# Nanobody substitutions against a putative antitoxin from Taylorella asinigenitalis

Target antitoxin: MSKFAKYRRFDMSDFIETEEDVVDYLNNALNENDVSFLAHALGVIAKSKGMTEISKKSGLSREALYKALREGAEPRFSTIASVLSALGFKISLNRVS

Starting nanobody, numbered sequentially along the chain: QVQLQESGGGLVQAGGSLRLSCAASRSTISRYTLNWYRQPPGMQRELVATISSTGKAKYADSVKGRFTISRDRARNTVYLQMNSLKPEDTGVYYCNAYRETGFDGSALDYWGQGTQVTVSS

In silico complex, binder last:
Amino acid sequence: MSKFAKYRRFDMSDFIETEEDVVDYLNNALNENDVSFLAHALGVIAKSKGMTEISKKSGLSREALYKALREGAEPRFSTIASVLSALGFKISLNRVS
Amino acid sequence: QVQLQESGGGLVQAGGSLRLSCAASRSTISRYTLNWYRQPPGMQRELVATISSTGKAKYADSVKGRFTISRDRARNTVYLQMNSLKPEDTGVYYCNAYRETGFDGSALDYWGQGTQVTVSS
Repeated sequence: MSKFAKYRRFDMSDFIETEEDVVDYLNNALNENDVSFLAHALGVIAKSKGMTEISKKSGLSREALYKALREGAEPRFSTIASVLSALGFKISLNRVS
Repeated sequence: QVQLQESGGGLVQAGGSLRLSCAASRSTISRYTLNWYRQPPGMQRELVATISSTGKAKYADSVKGRFTISRDRARNTVYLQMNSLKPEDTGVYYCNAYRETGFDGSALDYWGQGTQVTVSS
């Protein structure tokens, strides 16, 4: 299903194969300063990793994740932090000089 | 709403090269997966190349090593460089911008009108 197929549609989750892919996509989303798009990007990554595992690790139900991580959502920061932690990330700051 | 316009098609001898361009207007395509499809005469439309919003590319086996997809964020444009062209590459080439928006199959999906590529032997 995730392999190239000339008669199907590819979405962004089909390109998330390595940890570098995850980091590249997340950083692109973060650089846009758009919390709704960041939520969507986390949803794409969660889909590629398995929503059940992210639900278990984040402590959020699958339904809560679907609602929080769809395009157009503006979830609480606590939700974003919980999903990032479930994906194995920690938040840190870099000063923009 | 995104509007897509292809250019760069034409008649070329086998072994030649063409570069297709697809410019987007009315909205940025920076968040989209960008695709080139082709429709050979009498056949169904097939995906040729795809490039993610982060610039990662995938290709059909029939064009690997000959075609290169790329995108230019500043110009809101996607390209297809086609080298070592063969008569079987003949067809109408379509630009497509695609992005899923939810978990239920909801998507934004825009198509250009196509540009003819004809490869003569």

All structures are predicted, and effects on binding are judged from their computed interface scores rather than measured.

## T to N at position 33 and K to P at position 58

Binder T33 in CDR1 rests against target F15, while K58 in CDR2 contacts target F4, F10 and F15 and forms a salt bridge with E17. This candidate is far inferior by the score, so the starting design remains the baseline. N33 only grazes the target, and P58 retains F15 alone. Poorer coverage of these aromatic residues and the lost salt bridge may both contribute.

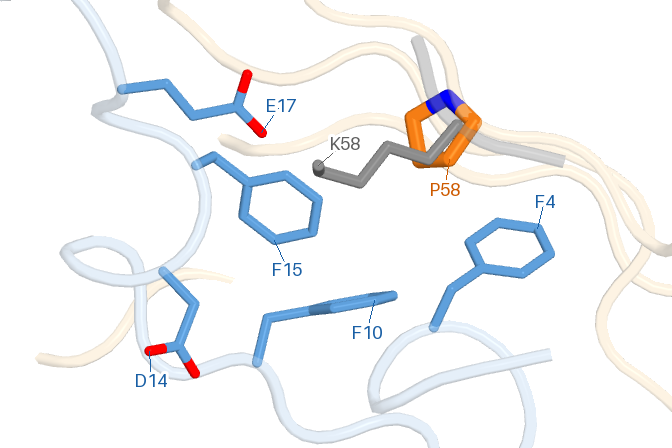
K to P at position 58 near target F4, F10, F15 and E17, with the old side chain gray, the new one orange and target residues blue. Here and below, any dashes link polar atoms that lie close in one sampled model; only those that persist from model to model count as bonds in the text.

## R to K at position 31 and T to I at position 101

Binder R31 in CDR1 contacts target F37 and forms salt bridges with E32 and D34. T101 in CDR3 lies against target E71, sharing a backbone hydrogen bond. The pair is predicted to strengthen binding and enters the baseline. K31 keeps the D34 salt bridge, binder S30 gains a hydrogen bond to target E32, and I101 preserves both E71 interactions. The shorter cation may fit the acidic patch better, although neither substitution is isolated.

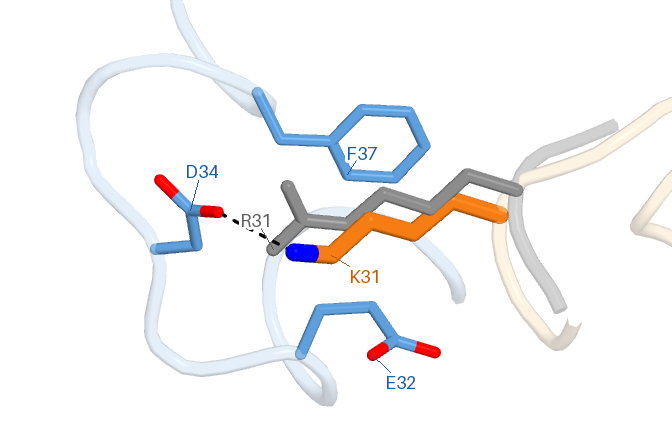
R to K at position 31 beside target E32, D34 and F37.

## S to T at position 30 and Y to F at position 98

Binder S30 hydrogen-bonds to target E32, and Y98 in CDR3 leans on target R9. By the score, the candidate is inferior to the baseline. T30 keeps the hydrogen bond and F98 contacts both R9 and F10, so the contacts do not explain the decline.

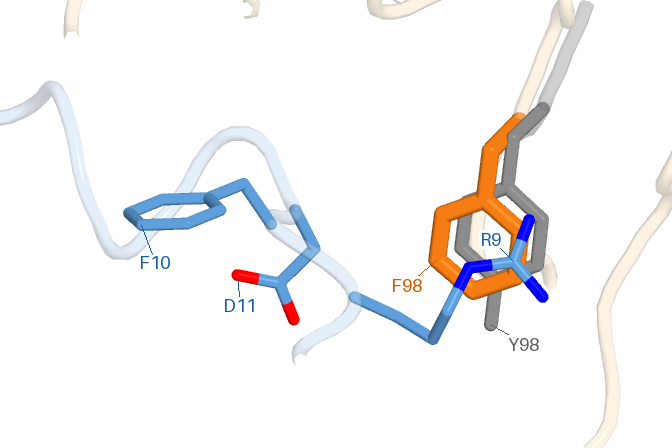
Y to F at position 98 with target R9, F10 and D11.

## I to D at position 51 and S to V at position 53

Both binder residues are in CDR2, where I51 brushes target F15 and S53 brushes M12, Y25 and N28. Weaker binding is predicted, and the baseline stands. V53 engages target M12, Y25 and F37, with a backbone hydrogen bond to N28, while D51 has no consistent contact. Placing a charge at a normally inward-facing nanobody position may outweigh those gains.

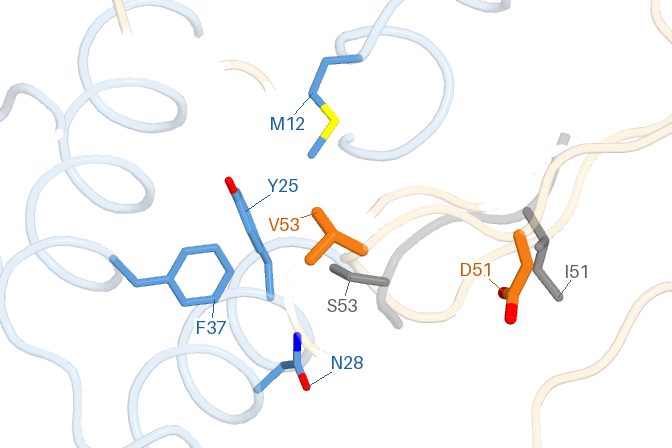
S to V at position 53 and I to D at position 51, with target M12, Y25, N28 and F37.

## K to S at position 31 and T to S at position 50

Binder K31 contacts target E32 and F37 and pairs with D34, while T50 in CDR2 touches target F10 and F15. The substitutions are predicted to weaken binding greatly and are discarded. S31 loses the salt bridge and S50 loses F15, suggesting that the charge, the methyl group or both matter.

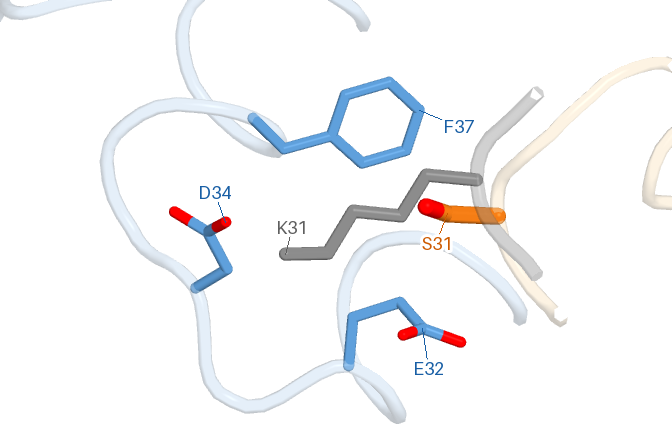
K to S at position 31 near target E32, D34 and F37.

## Y to E at position 98 and D to N at position 109

Two binder CDR3 residues hold target R9, Y98 through side-chain contact and D109 through a salt bridge. The baseline stays, as this candidate is inferior by the score. The nanobody shifts, E98 only skims target R8 and R9, and N109 disengages. The relocated negative charge apparently cannot replace the ring and the original ion pair.

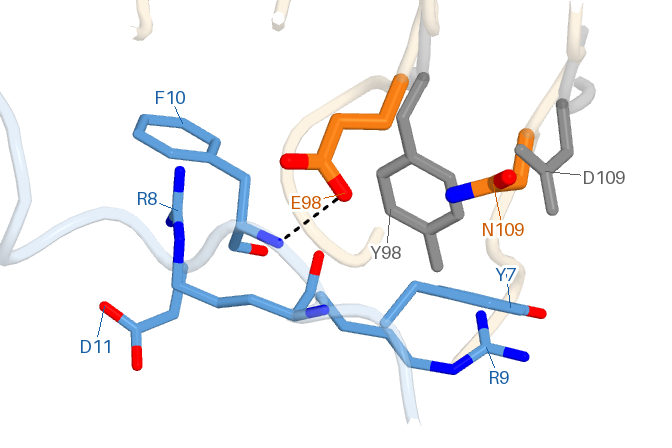
Y to E at position 98 and D to N at position 109, with target Y7 through D11.

## S to D at position 52 and E to D at position 100

Binder S52 in CDR2 sits against target M12 and F15. E100 in CDR3 touches target D11 despite their like charges and makes a backbone hydrogen bond to H40. The candidate is far inferior by the score and is dropped. Its binding geometry cannot be predicted reliably, so the new contacts are unknown. A carboxylate beside nonpolar M12 and F15 is one plausible cause.

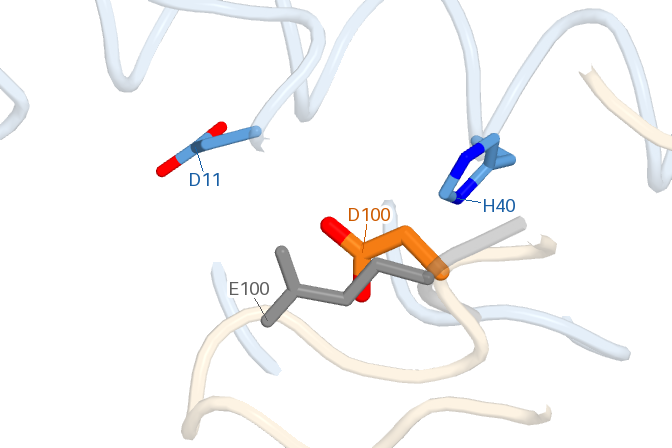
E to D at position 100 with target D11 and H40.

## Y to I at position 59 and Y to G at position 98

Binder Y59 in CDR2 has no persistent target contact, whereas Y98 lies against target R9. Predicted binding weakens sharply, leaving the baseline in place. Neither new residue engages the target, and binder K58 loses its salt bridge to target E17. Removing the ring beside R9 probably costs contact and may loosen CDR3, though position 59 could also contribute.

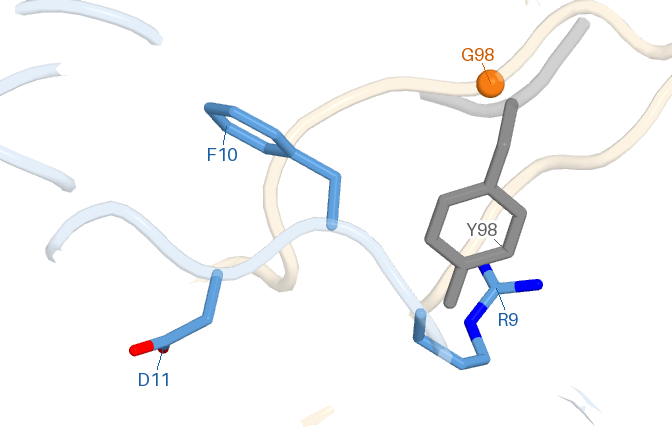
Y to G at position 98 near target R9, F10 and D11.

## I to T at position 51 and I to G at position 101

Binder I51 is marginally in contact with target F15, and I101 rests on target E71 with a backbone hydrogen bond. This pair is predicted to weaken binding and is not retained. T51 remains peripheral, while G101 loses the hydrogen bond and most of the contact, possibly because glycine makes the loop more flexible.

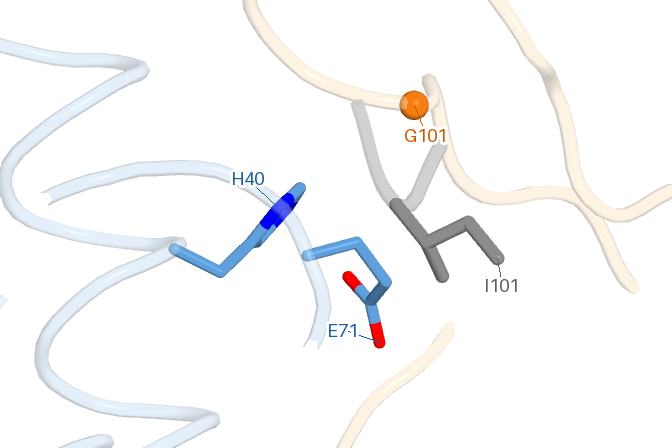
I to G at position 101 with target H40 and E71.

## T to I at position 33 and Y to Q at position 59

Binder T33 contacts target F15, and Y59 makes no lasting contact. Superior by the score, this candidate becomes the baseline. I33 reaches target D11 and M12 as well as F15, while Q59 stays off the interface. The larger aliphatic side chain likely suits this mostly nonpolar patch, although an indirect effect of Q59 cannot be excluded.

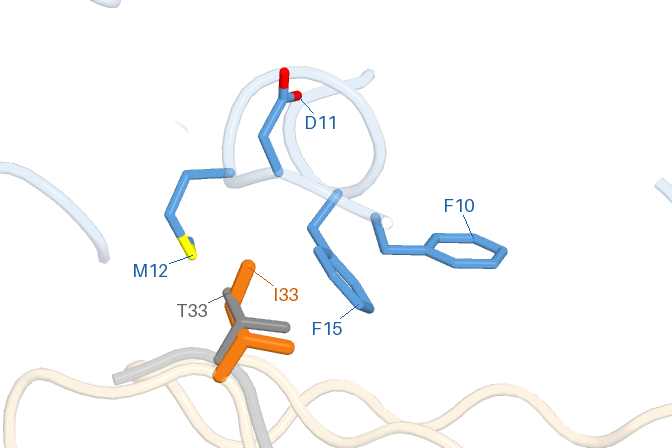
T to I at position 33 against target F10, D11, M12 and F15.

## K to R at position 31 and S to F at position 53

Binder K31 pairs with target D34 and touches E32 and F37, while S53 lightly meets target M12, Y25 and N28. The score marks the candidate inferior, and it is set aside. R31 adds a salt bridge to E32 and F53 spreads across a broad patch, but binder S30 loses its hydrogen bond to target E32. The bulkier pair may crowd this region.

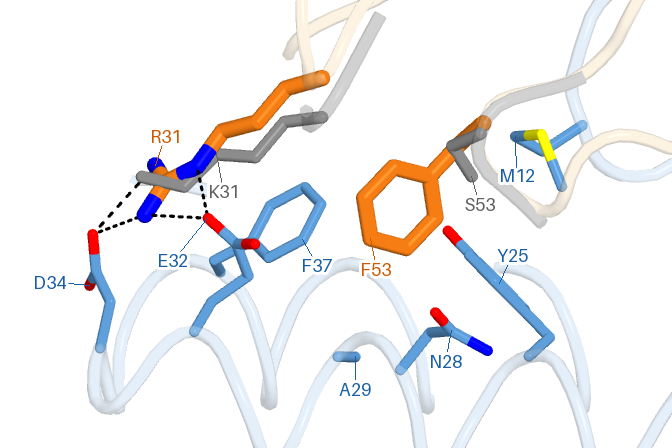
S to F at position 53 and K to R at position 31, with target M12, Y25, N28, E32, D34 and F37.

## I to A at position 33 and I to T at position 101

Binder I33 covers target D11, M12 and F15, and I101 contacts target E71. A large loss of binding strength is predicted, so both isoleucines stay. A33 merely grazes target F10, whereas T101 keeps the E71 contact and backbone bond. Lost nonpolar contact at position 33 is the likelier explanation.

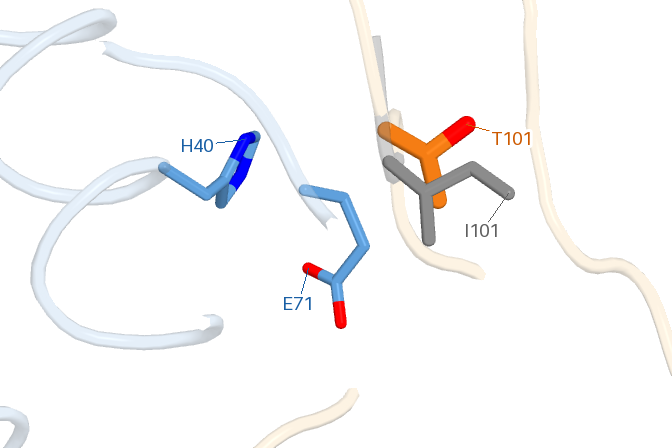
I to T at position 101 beside target H40 and E71.

## S to T at position 53 and A to G at position 107

Binder S53 sits loosely by target M12, Y25 and N28, and A107 in CDR3 has no stable contact. The candidate is inferior by the score and is not adopted. T53 gains firmer contact with M12 and a backbone hydrogen bond to N28, but binder F103 leaves target H40 and V44 while gaining M51. G107 remains unengaged and may unsettle CDR3.

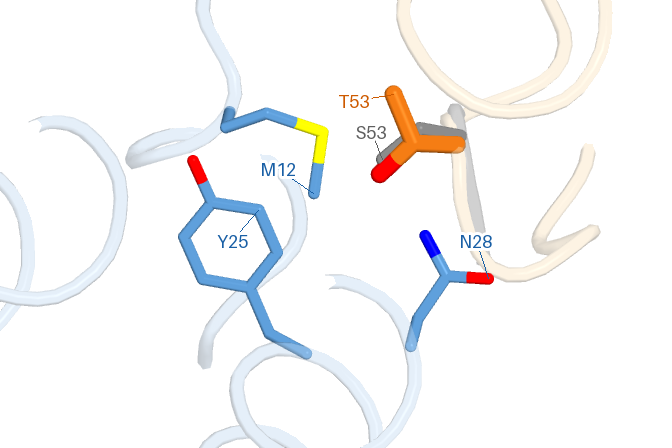
S to T at position 53 near target M12, Y25 and N28.

## S to H at position 30 and I to Y at position 101

Binder S30 hydrogen-bonds to target E32, as the I101 backbone does to target E71. Binding is predicted to weaken, and the baseline is unchanged. H30 disengages, and Y101 touches E71 without the backbone bond. The rings may be too bulky to preserve these interactions.

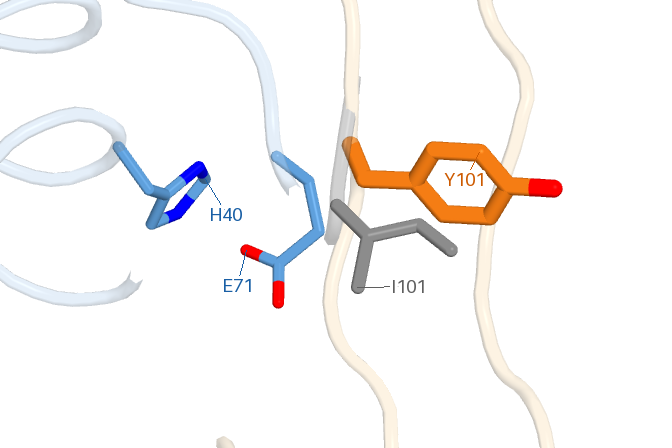
I to Y at position 101 with target H40 and E71.

## S to M at position 52 and I to N at position 101

Binder S52 contacts target M12 and F15, while I101 is backbone-bonded to target E71. This candidate also proves inferior by the score and is discarded. M52 reaches target F15, I16 and Y25, N101 loses the backbone bond, and the nanobody moves. Binder I33 loses target D11 and F15, suggesting that methionine may displace its neighbors.

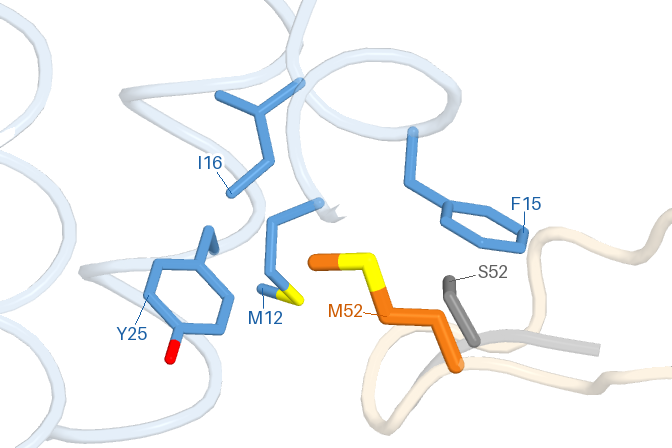
S to M at position 52 among target M12, F15, I16 and Y25.

## S to P at position 53 and G to V at position 102

Binder S53 skims target M12, Y25 and N28, and G102 in CDR3 skims target H40. Together the substitutions are predicted to strengthen binding, and they join the baseline. P53 contacts M12, while V102 meets the target helix at G43, V44 and K47 and forms a backbone hydrogen bond to K47. Binder I101 loses its backbone bond to target E71. The new helix contact and stiffer loops may more than compensate.

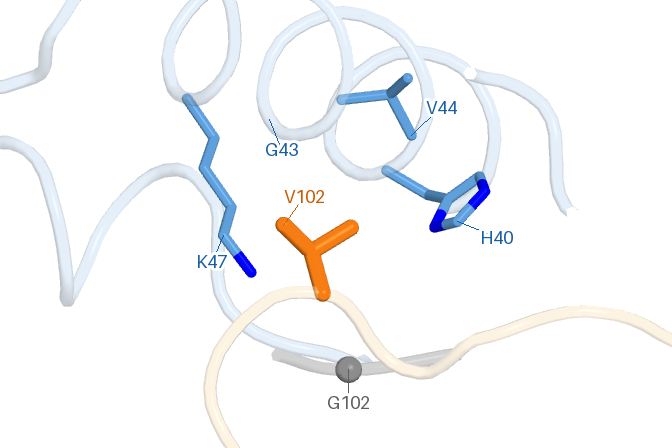
G to V at position 102 against target H40, G43, V44 and K47.

## I to L at position 33 and Q to M at position 59

Binder I33 contacts target D11, M12 and F15, and Q59 now brushes target F4. The candidate is about level by the score, so the baseline is kept. L33 covers the same residues and M59 has no consistent contact, suggesting that either aliphatic isomer suits position 33.

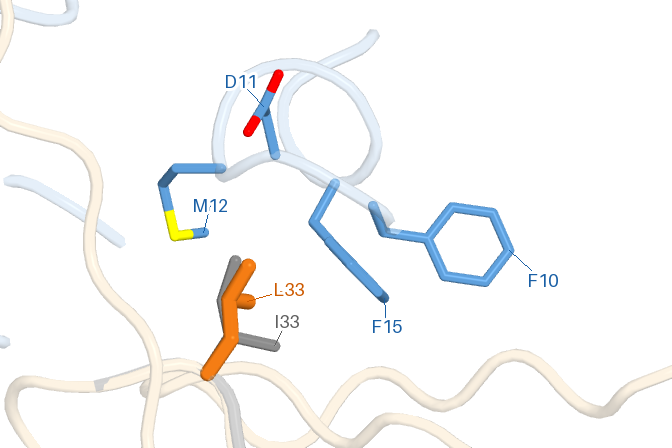
I to L at position 33 with target F10, D11, M12 and F15.

## Final design and target preferences

The best design carries K31, I33, P53, Q59, I101 and V102. It is far superior to the starting nanobody by the score, and its interface is predicted with confidence.

Final nanobody: QVQLQESGGGLVQAGGSLRLSCAASRSTISKYILNWYRQPPGMQRELVATISPTGKAKQADSVKGRFTISRDRARNTVYLQMNSLKPEDTGVYYCNAYREIVFDGSALDYWGQGTQVTVSS

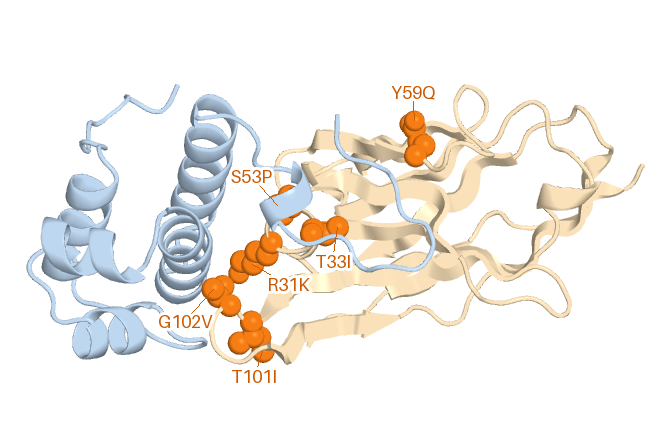
The final complex, with the target pale blue, the binder pale orange and side chains that differ from the start as orange spheres.

The predictions favor nonpolar coverage of target F10, M12 and F15, supplied by I or L at binder position 33, T50, the K58 side chain and compact S52 and P53. They favor a small hydrogen-bonding residue at binder position 30 and lysine at 31, facing target E32 and D34. Binder Y98 and D109 hold target R9 with a ring and a negative charge. Further along CDR3, binder I101 rests on target E71, V102 supplies a small hydrophobic group against target G43, V44 and K47, and F103 reaches target M51, Y66 and L69.

The predictions disfavor candidates with aspartate at binder position 51 or 52, bulky residues at 30, 52 or 53, alanine or asparagine at 33, or glycine at 98, 101 or 107. Extra contacts alone do not ensure improvement, and because every candidate pairs two substitutions, each individual preference remains an inference.